Mutating a minibinder against a DUF427 domain-containing protein

The target is a bacterial DUF427 domain-containing protein, with this sequence: MSDKSHKATAYLDDKVIAKTDAAVFLEGNYYFPKEDVSLDYFGESSRTYTCPWKGLANYKHLQVDGKVVEDAAWTYQAPSKAAEEITGHIAFDQSLGIRVVAEA

Starting binder: MSPEEREAYFDWLRREAEEFVRRLAREYPEFSEEERRAFLEKLRRSVRAMREAARRGDLERSREYMNEFYREVLRYQDRYPDVVRAFIGP

A model of the two together, with the target as the first chain:
């Protein structure tokens, strides 16, 4: 089991919405580097979550082919030092019809 | 995180793991008692390993055990997706 870089692909209804060779696995989520995610798919959300040890997460909406999934992703722009490896990375809420497939 | 905050996190995670397994048993009666017990012991062992590594200052190894814990949870994602996804958050 490893928190090393992973190949990962994210799907919404079988459409690829992100693909990376360098996802970070942390607490059951794959975090995609910002450069491997198309910003055209995202809208800004006012929703936040504050993790006791990682810090403040900002949510984003996912907007693809006229479909909007509210609060479908999140990012930690200024996480604690202990979570610095996911700074600016994007993770997806797989409970919202988003599926992430990764190589172990 | 201070040592005290890490200990609180490990206590919390152990309790959450126990509730997660109870929820699986409630929602999926076909999930056998033997498989439940083995799975819960595996999760408990991972939390103990995290705590032991953190107490000796090996925070990198503690993180590796945390990832192992979550990979064990994810083994049930295809079978019990709603319960697994409710457990995993930001």
């Amino acid at each position: 089991m490893s928190d090393k870089s992973h190949k990962a692909t994210a799907y919404l209804d079988d459409k690829v919405i992100a693909k990376t060779d360098a996802a970070v696995f942390l607490e059951g989520n794959y975090y995609f580097p910002k450069e491997d995610v198309s910003l055209d798919y995202f809208g800004e959300s006012s929703r936040t979550y504050t993790c006791p040890w990682k810090g403040l997460a900002n949510y984003k909406h996912l907007q693809v082919d006229g479909k909007v999934v509210e609060d479908a992703a999140w990012t930690y722009q200024a996480p604690s030092k202990a979570a610095e490896e996911i700074t600016g990375h994007i993770a997806f809420d797989q409970s919202l019809g988003i599926r992430v497939v990764a190589e172990a | 995180m201070s040592p005290e905050e890490r200990e609180a996190y490990f206590d919390w995670l152990r309790r959450e793991a126990e509730e997660f397994v109870r929820r699986l048993a409630r929602e999926y009666p076909e999930f056998s008692e033997e498989e439940r017990r083995a799975f819960l012991e595996k999760l408990r062992r991972s939390v103990r390993a995290m705590r032991e590594a953190a107490r000796r200052g090996d925070l990198e190894r503690s993180r590796e055990y945390m990832n192992e814990f979550y990979r064990e949870v994810l083994r049930y994602q295809d079978r019990y997706p709603d319960v697994v996804r409710a457990f995993i958050g930001p």

All structures and changes in binding described here come from a prediction model, and none was measured in the lab.

Round 1. The starting binder is the first reference. Its R14, in helix 1, has no lasting contact with the target. What does R14→E do?

Result: The design ranks about the same, and the reference stays. E14 is also out of contact, which probably explains why reversing the charge matters so little.

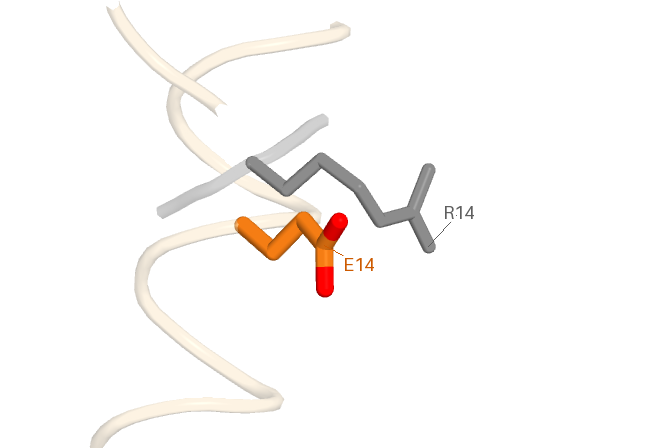
R14→E, with no target residue near enough to draw; close-ups show the old side chain in gray, the new one in orange and target residues in blue. In every panel, a dashed line is a polar contact in that particular model; the text follows the consensus of the predictions, so the two can differ.

Round 2. Binder F69, in helix 3, does not engage the target. P90, at the binder's C-terminus, rests against target Y49 and W74, and its backbone hydrogen-bonds to K54. How do F69→S and P90→E fare together?

Result: The pair ranks worse and is dropped. E90 keeps those contacts and adds hydrogen bonds to target Y31, Y59 and Y76, while S69 stays out of contact. Burying a charge among aromatic rings may be costly, or losing F69 may weaken the binder's core; this round cannot separate the two.

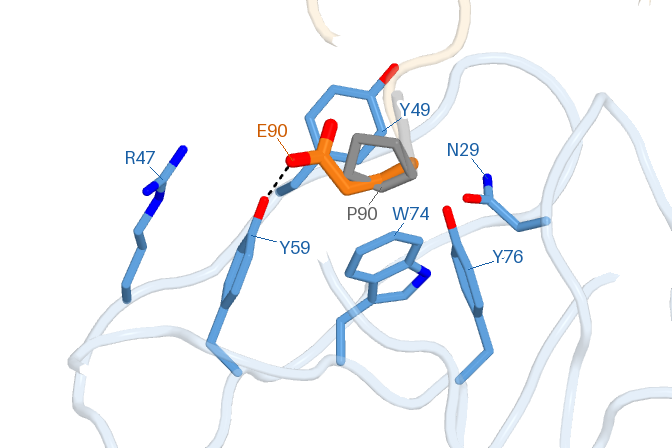
P90→E with target Y49, Y59, W74 and Y76.

Round 3. Binder F20, in helix 1, makes no regular target contact. What if F20→L accompanies P90→A, at the residue lying against target Y49 and W74?

Result: Predicted affinity is essentially unchanged, so neither mutation is kept. L20 remains off the interface. A90 holds proline's contacts and adds a backbone hydrogen bond to target Y76, suggesting that a small nonpolar residue is enough here.

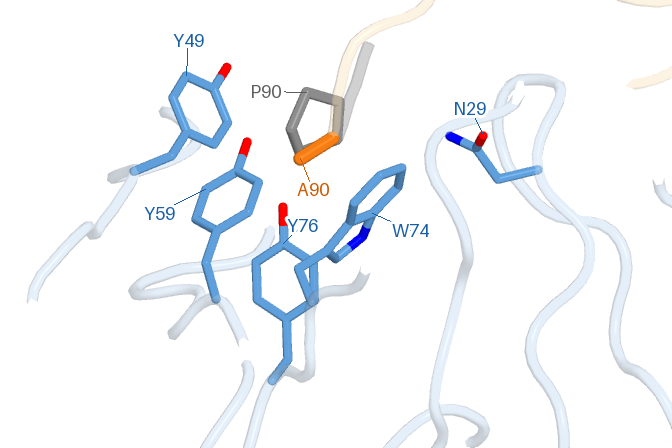
P90→A with target Y49, Y59, W74 and Y76.

Round 4. At the binder's N-terminus, M1 leans on target W53. How does M1→F compare?

Result: It is expected to reduce affinity, and M1 stays. F1 touches the same tryptophan, so the contacts do not explain the loss. Flexible methionine may simply fit better than a rigid ring.

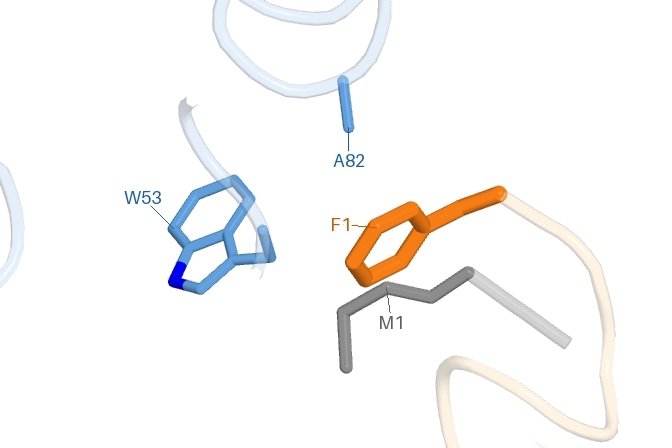
M1→F with target W53 and A82.

Round 5. Binder L74, in helix 3, sits against target F25 and G28. What follows from L74→Q?

Result: The design ranks far lower and is set aside. Q74 still touches G28 and hydrogen-bonds to its backbone, but loses F25. A polar amide of this length may fit poorly where leucine covered a nonpolar surface.

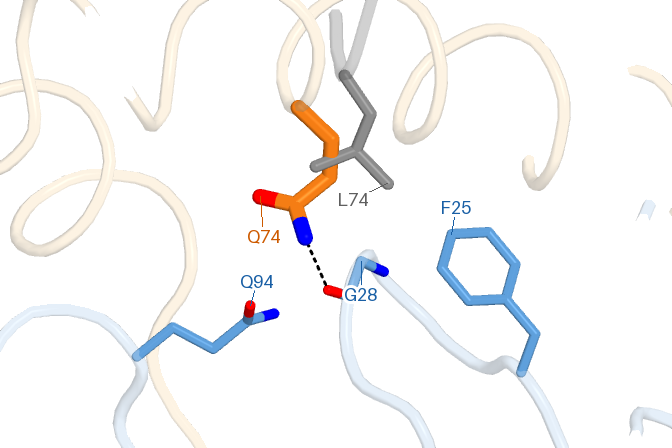
L74→Q with target F25, G28 and Q94.

Round 6. Take the same leucine, beside target F25 and G28. What about L74→N?

Result: This design ranks about level with the reference, which stays. N74 also gives up F25 and bonds to the G28 backbone, so losing F25 cannot alone explain glutamine's result. Perhaps the shorter amide makes that bond without crowding or strain.

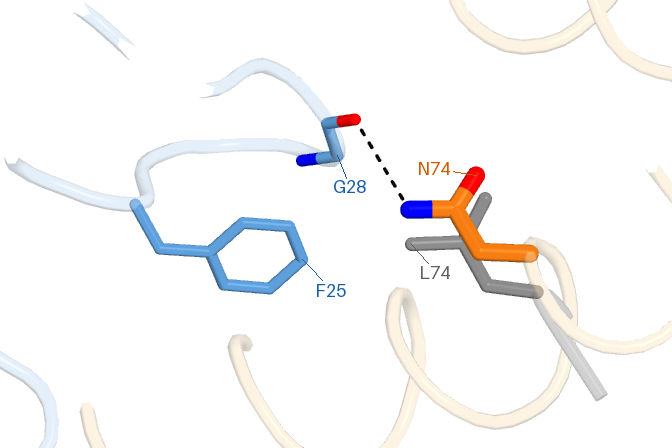
L74→N with target F25 and G28.

Round 7. Binder Y70, in helix 3, lies across target F25, E27 and G28. What is the effect of Y70→I?

Result: By the model, the binder is far less likely to bind, and Y70 stays. I70 reaches only E27, and binder N67 and R71 lose their contacts with F25. The broad ring appears to seat this whole stretch of helix.

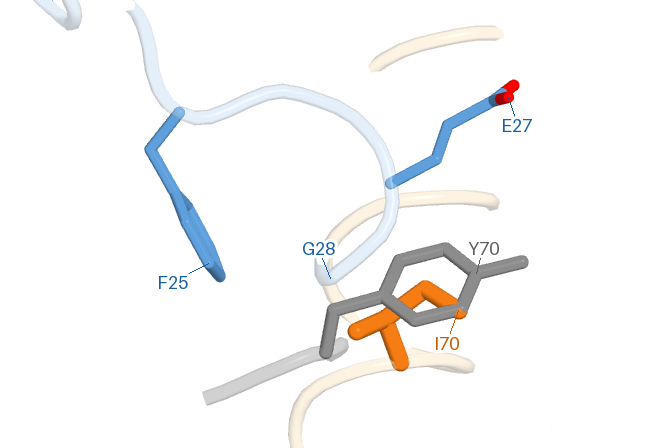
Y70→I with target F25, E27 and G28.

Round 8. How does Y70→L fare in place of the ring that spans target F25, E27 and G28?

Result: It ranks far worse and is discarded. The model cannot place this binder with confidence, so no new contacts can be read. Together with isoleucine, this suggests that hydrophobicity alone cannot replace tyrosine.

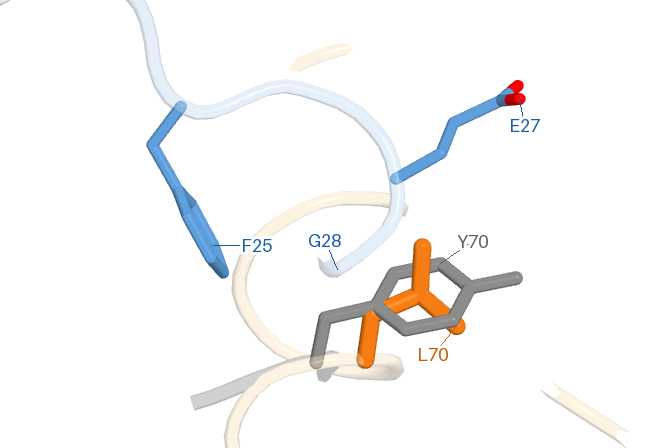
Y70→L with target F25, E27 and G28.

Round 9. Binder W12, in helix 1, has no persistent contact with the target. What does W12→F bring?

Result: The mutation is expected to enhance affinity, and this design becomes the reference. F12 does not engage the target either, so direct contacts offer no explanation. The smaller ring may let the binder's helices settle together more favorably.

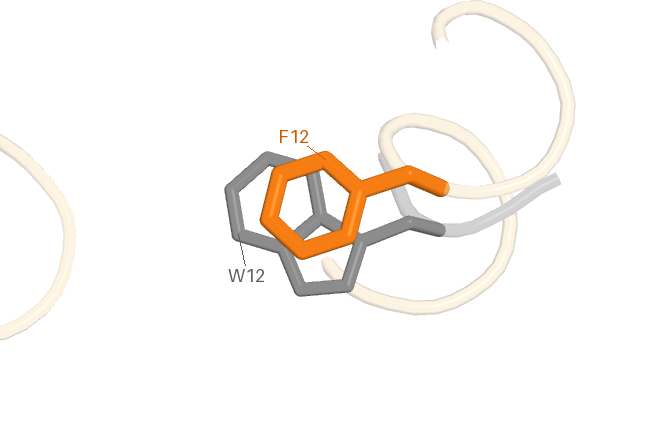
W12→F, with no target residue near enough to draw.

Round 10. In the current reference, binder R63 in helix 3 forms a salt bridge with target E85, touches L26 and hydrogen-bonds to the F25 backbone. What happens with R63→K?

Result: The design ranks lower, so arginine is retained. K63 keeps E85 and L26 but bonds to the backbone of A82 instead of F25. Nearby, binder M66 and N67 gain contacts while L74 loses target G28. Arginine's branched tip may bridge several partners better than lysine's single amine.

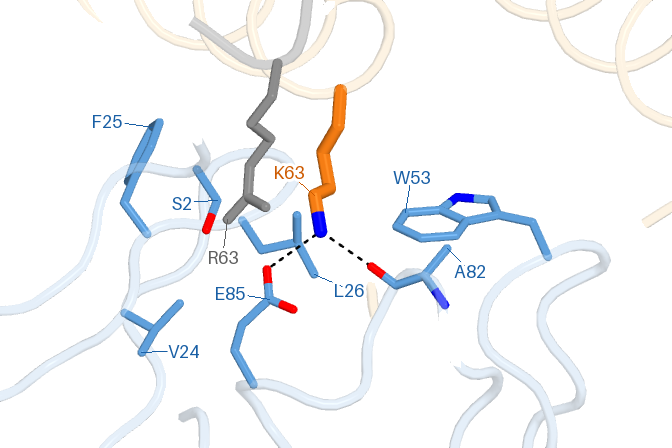
R63→K with target F25, L26, A82 and E85.

Round 11. Binder E60, in helix 3, only grazes target K4. Where does E60→Y leave the design?

Result: Its rank is about the same, and the reference stands. Y60 merely brushes target S2 and D3. Binder R63 picks up a contact with D3 as R71 loses its salt bridge there, a reshuffling that seems to matter little.

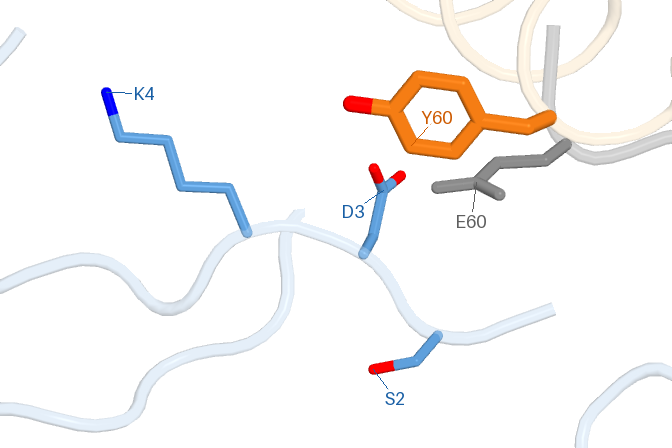
E60→Y with target S2, D3 and K4.

Round 12. Binder R63 engages target F25, L26 and E85, while I88, in the C-terminal loop, rests on G28. What comes of combining R63→N with I88→T?

Result: The combination is predicted to reduce affinity and is not kept. N63 loses all of arginine's contacts. T88 trades G28 for a backbone hydrogen bond to target N29, binder R85 shifts from Q94 to D93, and G89 and P90 lose their bonds to N29 and K54. Either the missing salt bridge to E85 or the disturbed tail could be responsible.

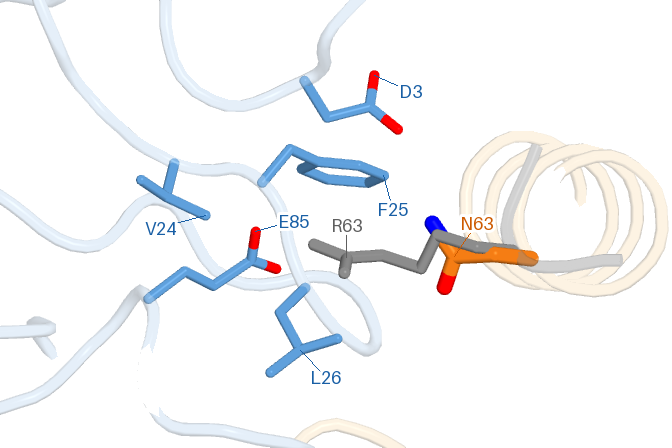
R63→N with target F25, L26 and E85.

Round 13. Binder D78, in helix 3, has no regular partner on the target. How does D78→E rank?

Result: It ranks much like the reference and is not adopted. E78 keeps the charge and stays out of contact. Binder R85 gains a hydrogen bond to target N29, with no evident benefit.

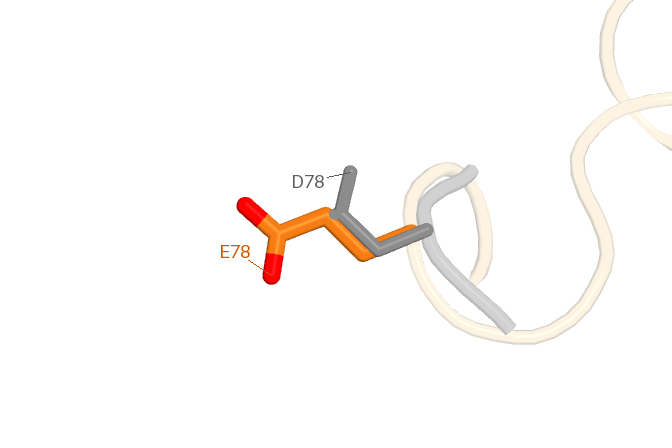
D78→E, with no target residue near enough to draw.

Round 14. Binder Y70 still covers target F25, E27 and G28. What does the model make of Y70→T?

Result: A large drop in affinity is predicted, and tyrosine remains. T70 touches E27 and G28 and hydrogen-bonds to the G28 backbone, and binder N67 gains two bonds to the target backbone. Yet position 70 no longer reaches F25, and P90 loses its bond to target Y76. The added bonds apparently cannot make up for the ring.

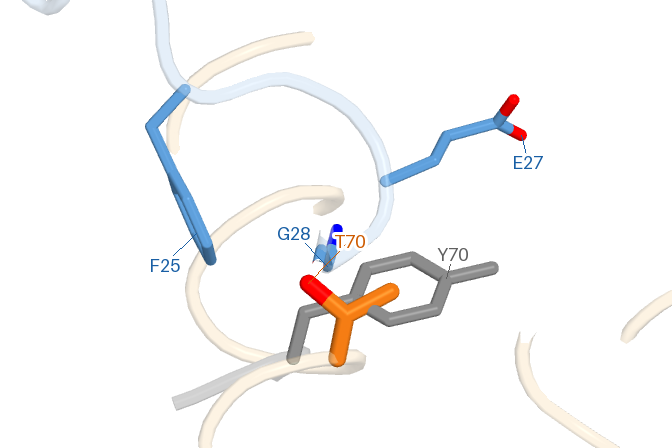
Y70→T with target F25, E27 and G28.

Round 15. Binder I88, in the C-terminal loop, lies against target G28. What is the outcome of I88→E?

Result: The design ranks far worse and is dropped. E88 only skims target N29, Q94 and S95. Binder Y9 loses W53, and the hydrogen bonds from R63 to F25 and P90 to K54 disappear. A carboxylate probably cannot settle on the exposed backbone at G28 as a nonpolar group can, and the disruption spreads.

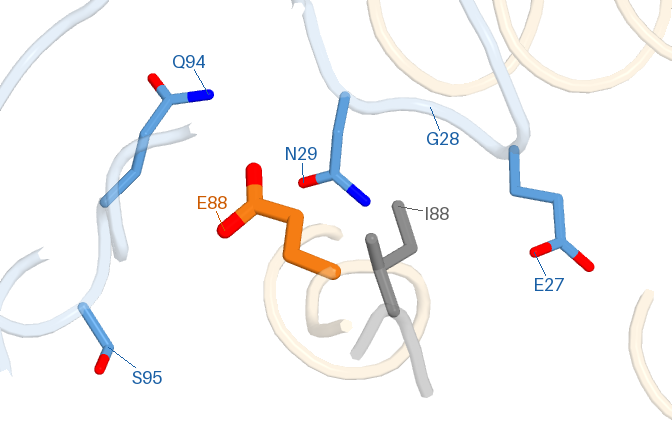
I88→E with target G28, N29, Q94 and S95.

Round 16. Binder R75, in helix 3, does not engage the target, and G89, in the C-terminal loop, hydrogen-bonds to target N29 through its backbone. How do R75→D and G89→R perform together?

Result: The design ranks higher and becomes the reference, carrying both mutations alongside F12. D75 stays out of contact, R89 keeps the backbone bond, and binder R63 moves its hydrogen bond from target F25 to A82. The contacts give no clear cause. Replacing glycine might stiffen the tail, but neither mutation can be credited alone.

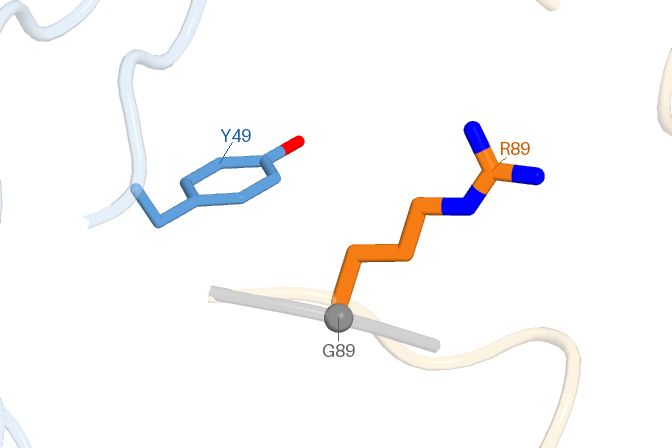
G89→R with target Y49.

Round 17. Binder P90 now sits against target Y49 and W74, with backbone hydrogen bonds to K54 and Y76. What does P90→L change?

Result: The model finds this binder far less likely to bind, so proline stays. L90 adds a contact with Y59 but loses the bond to Y76, and binder R63 lets go of A82. Since alanine was tolerated in round 3, leucine's bulk may push the terminal backbone out of position.

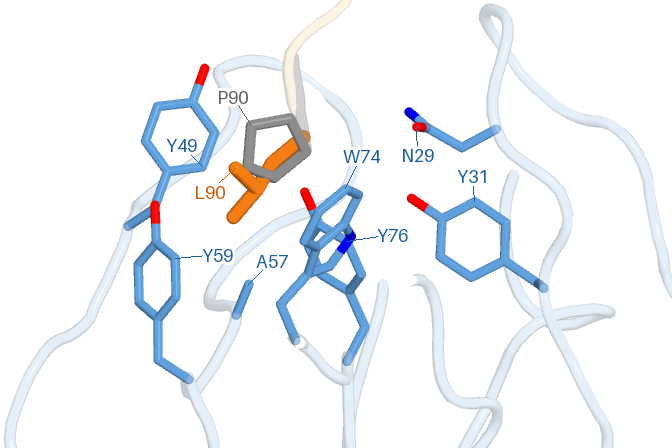
P90→L with target Y49, Y59, W74 and Y76.

Round 18. Binder M66, in helix 3, touches target E27. What results from M66→P?

Result: It ranks far lower and is discarded. P66 loses that contact and binder R63 loses L26, although N67 gains a bond to the E27 backbone. Proline lacks the backbone NH that a helix needs, so it probably distorts the segment carrying R63 and Y70.

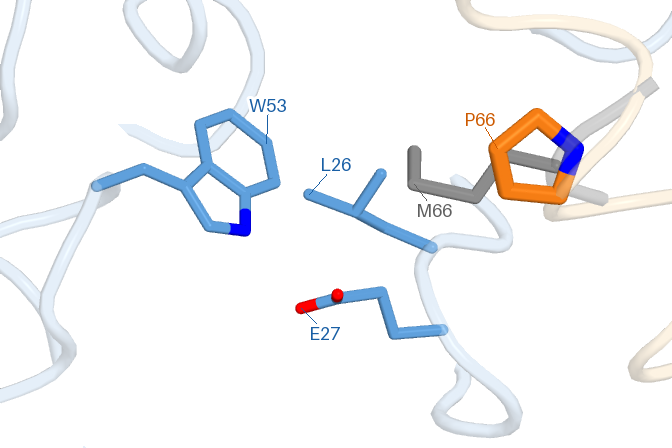
M66→P with target L26, E27 and W53.

Round 19. Binder N67, in helix 3, touches target F25 and hydrogen-bonds to its backbone. How does N67→D compare?

Result: It is expected to enhance affinity and becomes the reference. D67 still touches F25 and replaces the hydrogen bond with a salt bridge to target K4. Binder R63 returns to the F25 backbone, leaving L26 and A82, and M66 loses E27. The likely gain is a complementary charge in a side chain of nearly the same shape.

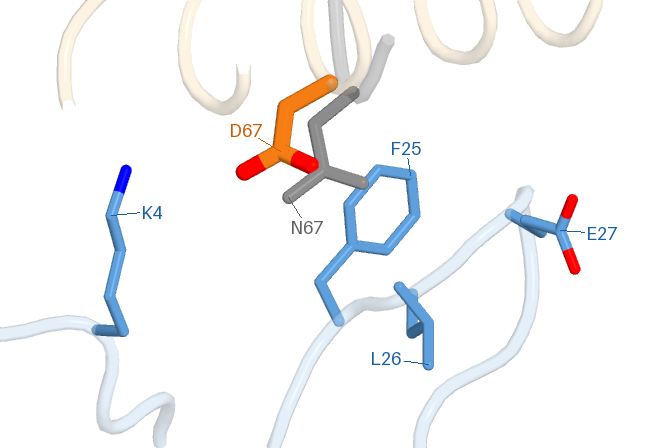
N67→D with target K4, F25, L26 and E27.

This reference is the best design overall. It carries W12→F, N67→D, R75→D and G89→R, ranks far better than the starting binder, and has a confidently predicted interface.

Final binder: MSPEEREAYFDFLRREAEEFVRRLAREYPEFSEEERRAFLEKLRRSVRAMREAARRGDLERSREYMDEFYREVLDYQDRYPDVVRAFIRP

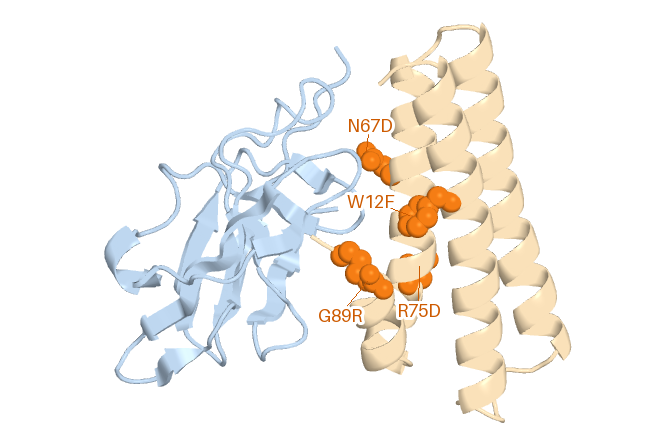
The final complex, with the target in pale blue, the binder in pale orange and side chains that differ from the start as orange spheres.

The predictions favor an intact helix 3 laid across target F25, E27 and G28. Binder position 70 prefers tyrosine's broad ring to every smaller side chain tried. Around it, the model favors arginine at 63 for target E85, aspartate at 67 for K4, and leucine or asparagine at 74. Binder R71 also touches F25 and hydrogen-bonds to Y30, though it was never varied.

At the C-terminus, the predictions favor nonpolar I88 against target G28, a backbone hydrogen bond from 89 to N29, and compact proline or alanine at 90 against Y49 and W74. At the other end, methionine at 1 is preferred to phenylalanine beside target W53. Binder Y9, at W53 and E27, and R85, at Q94 and S95, complete the interface but are untested. F12 and the pair D75 and R89 are worth keeping, although they add no direct contacts.

The model argues against proline at 66, glutamine at 74, lysine at 63, glutamate at 88 and leucine at 90. Extra hydrogen bonds alone are a poor guide, since several designs gain them and still rank lower.